The binder covers a mostly helical surface on a DUF58 domain-containing protein from an unclassified Exiguobacterium. Leucines and alanines form a greasy floor, a tyrosine and a tryptophan offer flat rings to lean against, and arginine and lysine side chains add positive charge.

The target sequence: MGDRLVKHSPLHDPLMIQSSKQYEQEPVKQIDWVATAKTGKLQAKVYERQNLDTFTLMLDLSGPLGNGLHARYEELIQQAAYLVSYLVKEECKVELFINRLDADNKVDHLRMSDGRKQLRLALVRLAWINESNRFVASKRFGRIIERQKHPHAELIRIDASFLKQMSVG

The starting design, a minibinder of 65 residues: MFGFFKPALDALRAILEAYEELKREVSGEDLERLEDIVNDILEDLIEEFQELSDKMEEIERRLRQ

Co-folded model of the target and the binder:
Amino acid sequence: MGDRLVKHSPLHDPLMIQSSKQYEQEPVKQIDWVATAKTGKLQAKVYERQNLDTFTLMLDLSGPLGNGLHARYEELIQQAAYLVSYLVKEECKVELFINRLDADNKVDHLRMSDGRKQLRLALVRLAWINESNRFVASKRFGRIIERQKHPHAELIRIDASFLKQMSVG
Amino acid sequence: MFGFFKPALDALRAILEAYEELKREVSGEDLERLEDIVNDILEDLIEEFQELSDKMEEIERRLRQ
């Protein structure tokens, strides 16, 4: 079950993972010491759940050509707010990159964490985005993130191509 | 479809703007009290974002039917 959520949009892959078969299909209580001694299968499944619990969100507000500010950038912000709210509710760890410079001329980066505090920090950053911010072009943004992102987190890109997916036409 | 989040984001921005203006006029214990009040309001808004996320999931489920 859950197959339709995966097909609906890329943002629902984390939702399907979080509604998550990991809890129900890996019954920790049923793991016995004999099975663990044989193959280490328990360690493999635990590792897979940890990978699904950690996400890097890249909010790229650039226009279709990878520069400037997308005319529909507020929709991208709304999508980021939805995803952060969902992932934090599912007890995932998240970090957020926004393609703008902060006061120190560094890319806007909310470092990896979890919980209600992380959601609050993310939403405050999203709320402060405005047209006067110093936005970073997509290629430069991507290069900077590759060196700063958490090494084992699943990457979710929230950019102009996402808006095309939501446009059924 | 994510437009349900716009009013909540607008409310959050408005509260943050009010906080930024007010904090320039207070210090010490009054600033701490202001921050406590703003934090309480922000916590209520954070719950709204999570409820909106739940509503979005419910709407998408109904549209699949």
């Amino acid at each position: 079950m859950g197959d339709r959520l995966v097909k609906h949009s890329p943002l629902h892959d984390p939702l399907m993972i979080q509604s998550s078969k990991q809890y129900e299909q890996e019954p920790v209580k049923q793991i016995d010491w004999v099975a663990t001694a044989k193959t280490g299968k328990l360690q493999a499944k635990v590792y897979e759940r940890q990978n699904l619990d950690t996400f890097t969100l890249m909010l790229d507000l650039s226009g279709p050509l990878g520069n400037g500010l997308h005319a529909r950038y507020e929709e991208l912000i709304q999508q980021a707010a939805y995803l952060v709210s969902y992932l934090v509710k599912e007890e995932c760890k998240v970090e957020l990159f926004i393609n703008r410079l902060d006061a120190d001329n560094k890319v806007d980066h909310l470092r990896m964490s979890d919980g209600r505090k992380q959601l609050r920090l993310a939403l405050v950053r999203l709320a402060w985005i405005n047209e006067s911010n110093r936005f970073v072009a997509s290629k430069r943004f991507g290069r900077i993130i590759e060196r700063q992102k958490h090494p084992h987190a699943e990457l979710i890109r929230i950019d102009a191509s996402f808006l095309k997916q939501m446009s059924v036409g | 479809m994510f437009g349900f989040f716009k009013p909540a984001l607008d409310a959050l921005r408005a509260i943050l703007e009010a906080y930024e203006e007010l904090k320039r006029e207070v210090s010490g214990e009054d600033l701490e009290r202001l921050e406590d009040i703003v934090n309480d309001i922000l916590e209520d808004l954070i719950e709204e974002f999570q409820e909106l996320s739940d509503k979005m999931e419910e709407i998408e489920r109904r549209l699949r039917q």

The binder meets this surface with two helices. The first, with the loop before it, stretches between the target's Tyr82 and Trp128, while the second runs from the target's Arg116 and Arg120 across to Lys89 and Tyr82. Each mutant makes one or more swaps in the running best, which at first is the starting design. All structures and binding changes here are a model's predictions, not measurements.

## Mutant 1: R13M/Q50H/E60R

The triple swap R13M/Q50H/E60R scores far below the starting design. The binder's Arg13 originally hydrogen-bonds to the backbone of the target's Ala127, its Gln50 rests against the target's Leu119, and its Glu60 has no steady partner. The mutant cannot be placed reliably on the target. Methionine cannot donate arginine's hydrogen bond, which is one possible cause, but the three swaps cannot be judged separately.

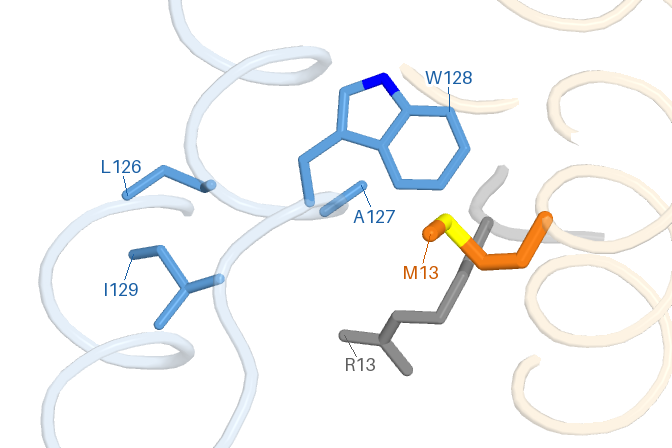
R13M laid onto the earlier pose, with the old side chain in gray, the new one in orange and the target's Leu126, Ala127, Trp128 and Ile129 in blue. Dashes in these pictures mark polar contacts in a single prediction; only those that persist from model to model count as bonds in the text.

## Mutant 2: S53F

S53F is predicted to weaken binding. Ser53, on the binder's second helix, sits against the target's Ser85, one small side chain facing another. With phenylalanine there, the binder's position becomes uncertain. A rigid aromatic ring may simply need more room than this spot offers.

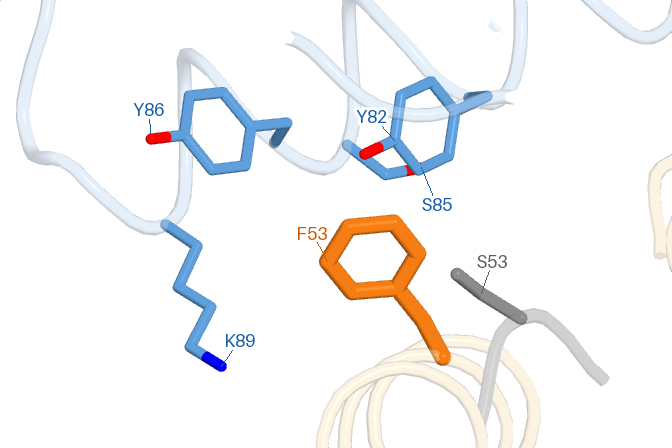
S53F beside the target's Tyr82, Ser85, Tyr86 and Lys89.

## Mutant 3: E43Q

The mutant carrying E43Q ranks worse than the starting design. The binder's Glu43 forms salt bridges with the target's Arg116 and Arg120, along with a backbone hydrogen bond to the former. Glutamine has nearly the same shape but no charge, and no dependable arrangement emerges for it. That points to the negative charge as what suits this arginine-rich patch.

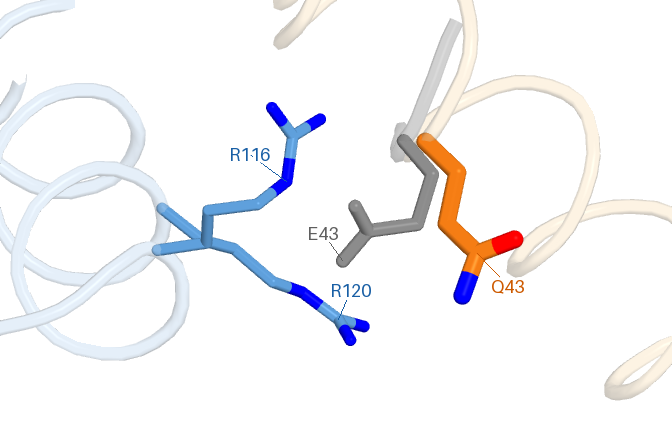
E43Q with the target's Arg116 and Arg120.

## Mutant 4: F49P

F49P is expected to hurt. From the second helix, the binder's Phe49 lays its ring on the target's Ala81 and Leu123, part of the greasy floor. Proline offers much less surface and lacks the backbone NH that helps hold a helix together. Either could explain why the model no longer settles on a placement.

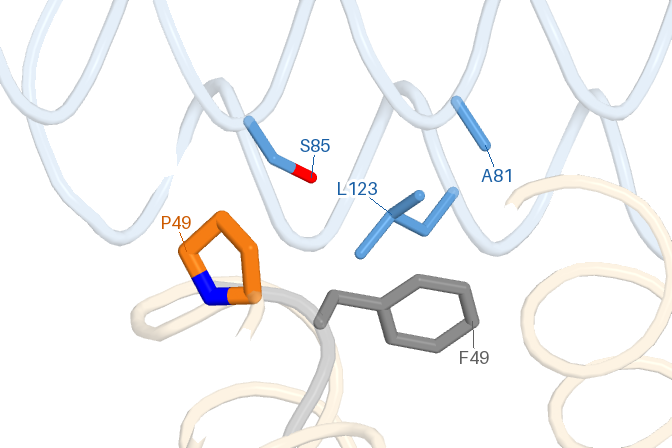
F49P laid onto the earlier pose, near the target's Ala81, Ser85 and Leu123.

## Mutant 5: F5L/R13M/E20S

Together, F5L/R13M/E20S are predicted to be very harmful. All three sit on the binder's first helix: Phe5 meets the target's Gln78, Ala81 and Tyr82, Arg13 holds the target's Ala127, and Glu20 lies against the target's Trp128. Each replacement is smaller, so contact may thin out along the whole helix, though the new geometry is too uncertain to tell. R13M has now appeared in two poor mutants, both times in company, so its own effect is unknown.

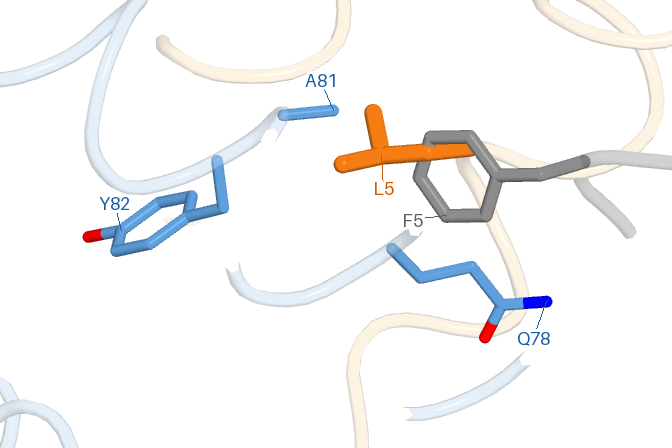
F5L next to the target's Gln78, Ala81 and Tyr82.

## Mutant 6: E17R

E17R is predicted to strengthen binding, and this mutant becomes the running best. Position 17, on the binder's first helix, touches the target's Trp128 both before and after the swap. Arginine's flat, positive tip generally suits an electron-rich tryptophan ring better than a carboxylate does, which may account for the gain. On the other helix, the binder's Gln50 also picks up a hydrogen bond to the target's Arg116.

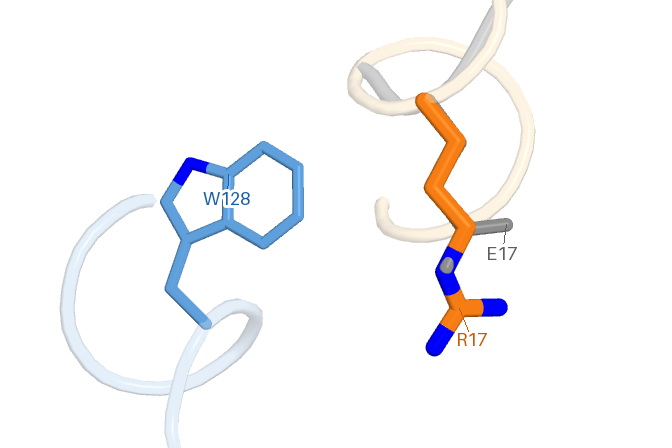
E17R and the target's Trp128, with the old binder laid onto the new pose.

## Mutant 7: L12V

L12V scores below the running best, which now carries E17R. The binder's Leu12 reaches from the first helix to the target's Leu123 and Ala127, whereas the shorter valine reaches only the alanine. The binder shifts, gaining contacts with the target's Ile77 and Arg120 but losing some with its Gln78 and Arg116. Leucine's extra length seems to help seat the binder as a whole.

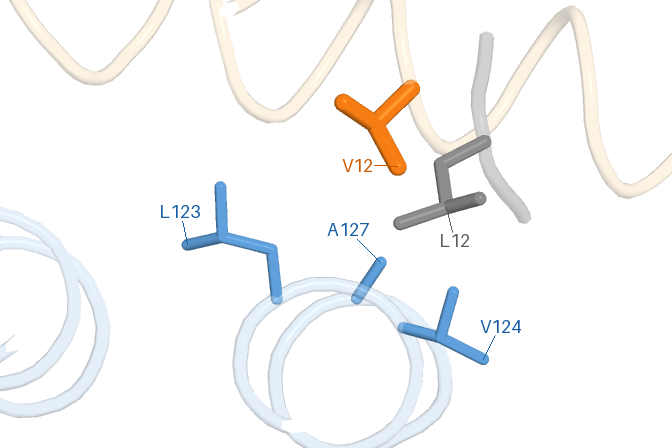
L12V facing the target's Leu123, Val124 and Ala127.

## Mutant 8: L16F

With L16F, the design ranks far worse. The binder's Leu16, a turn further along the first helix, nestles against the target's Val124 and Trp128. Phenylalanine is also hydrophobic, yet it leaves the binder without a trustworthy fit. Shape is the likely problem, since a broad ring may not go where a branched side chain does.

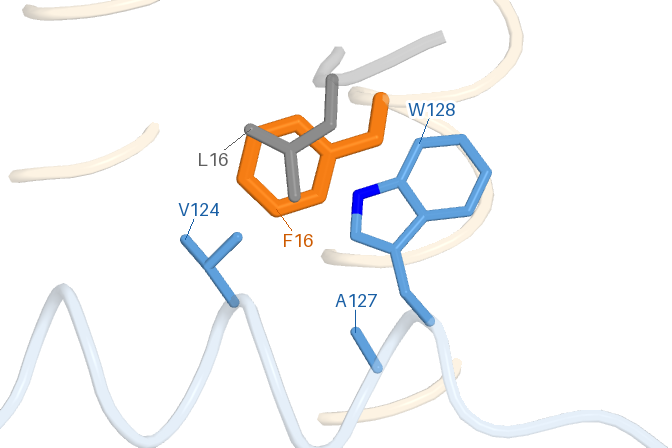
L16F among the target's Val124, Ala127 and Trp128.

## Mutant 9: F49L

F49L is predicted to be harmful. Where the binder's Phe49 spans the target's Ala81 and Leu123, leucine only grazes the latter. The binder moves, and contacts with the target's Gln78 and Arg116 drop away. Leucine is comfortable in a helix, so this result and F49P together suggest that the ring's reach matters, beyond any harm proline does to the backbone.

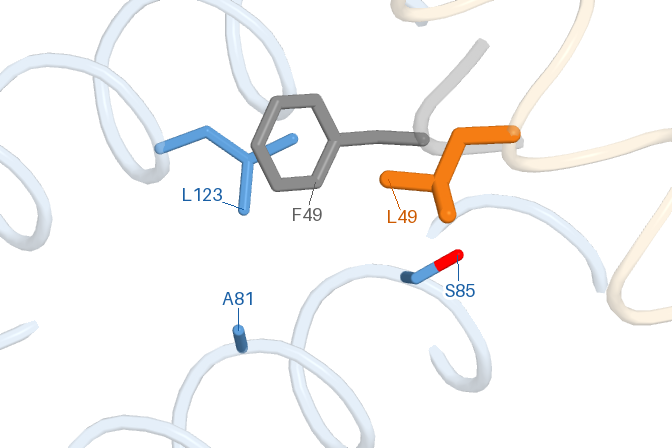
F49L with the target's Ala81, Ser85 and Leu123.

## Mutant 10: D44E

D44E is predicted to be harmless, scoring about level with the running best, and is not carried forward. Neither aspartate nor glutamate at this position on the binder's second helix makes lasting contact with the target. The swap keeps the charge and adds one carbon, so there is probably little for the interface to notice.

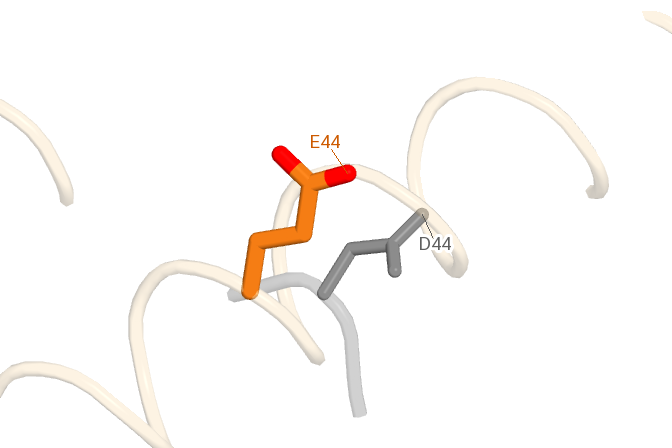
D44E, with no target residue near enough to be drawn.

## Mutant 11: N39I

N39I is expected to hurt a great deal. Asn39, on the binder's second helix, hydrogen-bonds to the target's Arg120. Isoleucine's side chain cannot do that, and the model is unsure where this mutant sits. As with E43Q, taking a well-matched polar partner from the target's arginines appears to be costly.

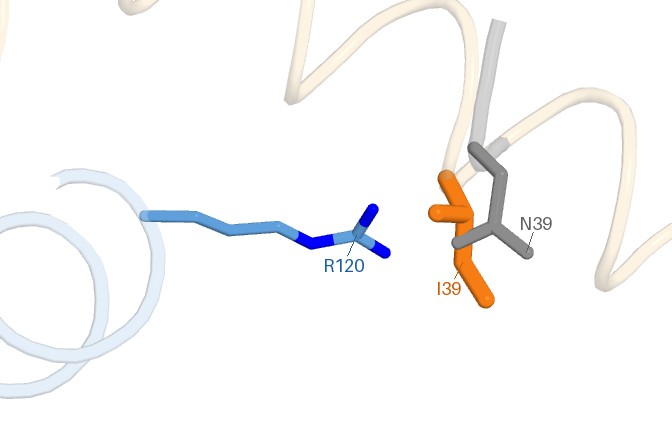
N39I laid onto the earlier pose, beside the target's Arg120.

## Mutant 12: L12Y/N39Q/D54E

The combination L12Y/N39Q/D54E ranks far worse than the running best. Before the swaps, the binder's Leu12 touches the target's Leu123 and Ala127, its Asn39 bonds to the target's Arg120, and its Asp54 forms a salt bridge with the target's Lys89. Afterward, no contacts can be read with confidence. Tyrosine may crowd the greasy floor, and the two lengthened polar side chains may overshoot their partners, but the result does not single out a cause.

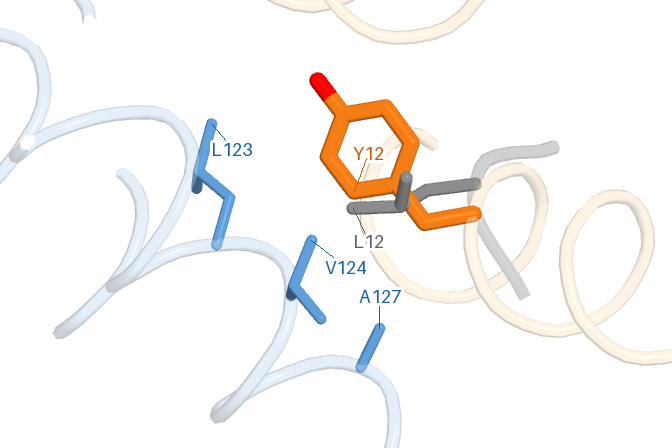
L12Y laid onto the earlier pose, near the target's Leu123, Val124 and Ala127.

## Mutant 13: S53V

S53V scores far above the running best and is carried forward alongside E17R. In the E17R design, the binder's Ser53 lies among the target's Tyr82, Ser85 and Tyr86, and valine keeps those neighbors. The binder shifts, and its Gln50 gives up the hydrogen bond to the target's Arg116. Valine plausibly offers the tyrosines a snug nonpolar surface without the bulk that phenylalanine brings in S53F.

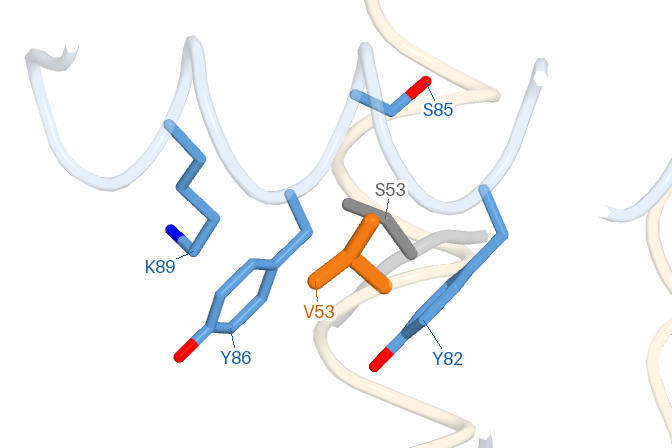
S53V among the target's Tyr82, Ser85, Tyr86 and Lys89.

## Mutant 14: F2Y

F2Y leaves predicted binding about the same, so the running best stands. Phe2, in the binder's opening loop, touches the target's Gln78, Gln79, Tyr82 and Met166, and tyrosine keeps all but the methionine. As the binder resettles, its Leu9 takes over from its Phe49 in touching the target's Ala81. Either ring seems to serve here.

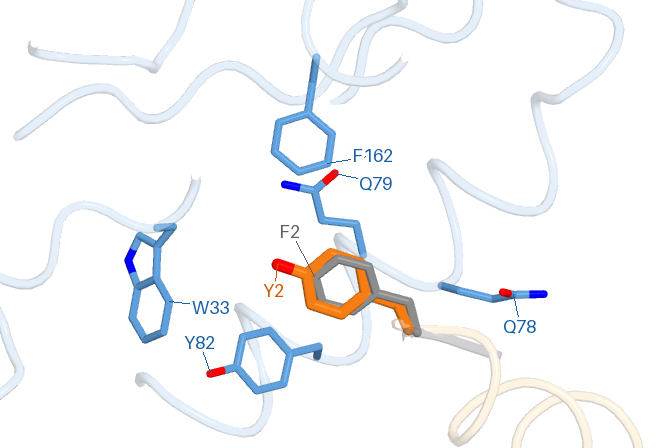
F2Y with the target's Trp33, Gln78, Gln79, Tyr82 and Phe162, the old binder laid onto the new pose.

## Mutant 15: I46V/E47S/Q50L

I46V/E47S/Q50L is expected to help, and all three swaps join the running best. On the binder's second helix, Val46 keeps isoleucine's contacts with the target's Arg116, Leu119 and Arg120 but no longer reaches Leu123. The binder's Ser47 hydrogen-bonds to the target's Arg116, replacing a salt bridge. Its Leu50 still meets the target's Leu119 and now touches Lys89 too, while a shift brings the binder's Leu9 against the target's Ala81.

Leucine may suit the target's Leu119 and the hydrocarbon stem of its Lys89 better than glutamine does. Because the swaps arrive together, however, the gain belongs to the set.

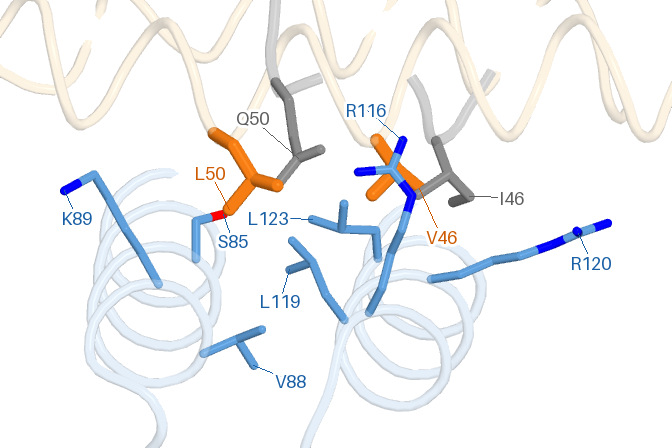
I46V and Q50L with target residues including Lys89, Arg116, Leu119, Arg120 and Leu123.

## Mutant 16: F2Y

Made on the updated running best, F2Y again ranks about the same and is not kept. The binder's position changes, but either ring contacts the target's Gln78, Gln79 and Tyr82. In both backgrounds, the added hydroxyl appears to be tolerated without offering an advantage.

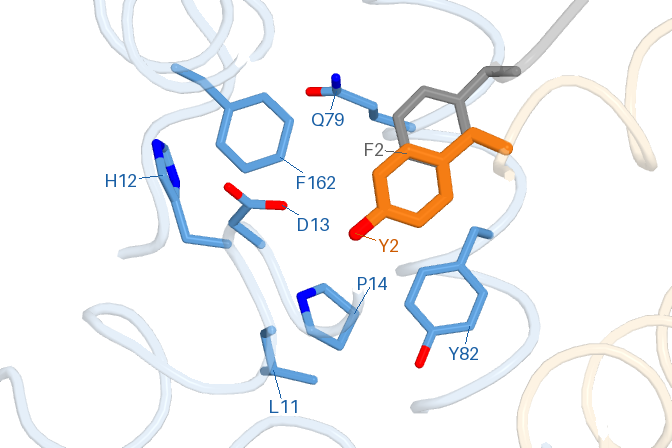
F2Y with target residues including Pro14, Gln79, Tyr82 and Phe162.

## What this target wants

The best design overall is mutant 15, which carries E17R/I46V/E47S/Q50L/S53V. It ranks far better than the starting design, and its interface is predicted with confidence.

Its sequence: MFGFFKPALDALRAILRAYEELKREVSGEDLERLEDIVNDILEDLVSEFLELVDKMEEIERRLRQ

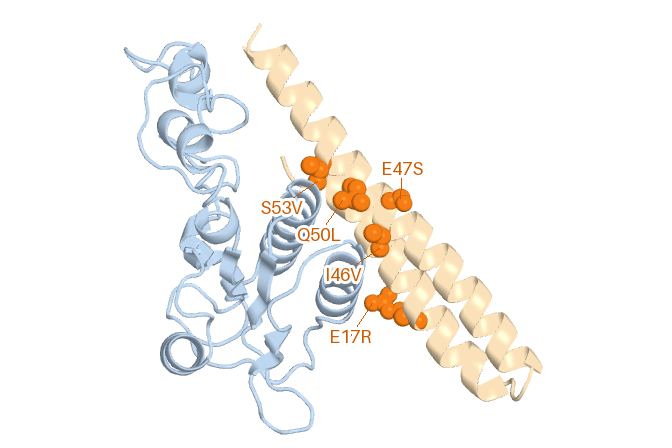
The final complex, with the target in pale blue, the binder in pale orange and the side chains that differ from the start as orange spheres.

The predictions favor a hydrophobic center with carefully sized side chains. On the binder, that means leucines at 12 and 16 against the target's Leu123 to Trp128 stretch, phenylalanine at 49, and a compact valine at 53 beside the target's Tyr82 and Tyr86. Shrinking 12 or 49, putting proline at 49, or placing phenylalanine at 16 or 53 is predicted to weaken binding.

Around that center, the predictions favor partners matched to the target's charges and rings. The binder's Asn39 and negatively charged Glu43 suit the target's arginine patch, and making the first hydrophobic or the second neutral is expected to hurt. Arginine at binder position 17 is preferred to glutamate beside the target's Trp128, and the binder's Val46, Ser47 and Leu50 are favored as a group. There is more freedom at binder position 2, where phenylalanine and tyrosine score alike, and at 44, where either acidic side chain will do.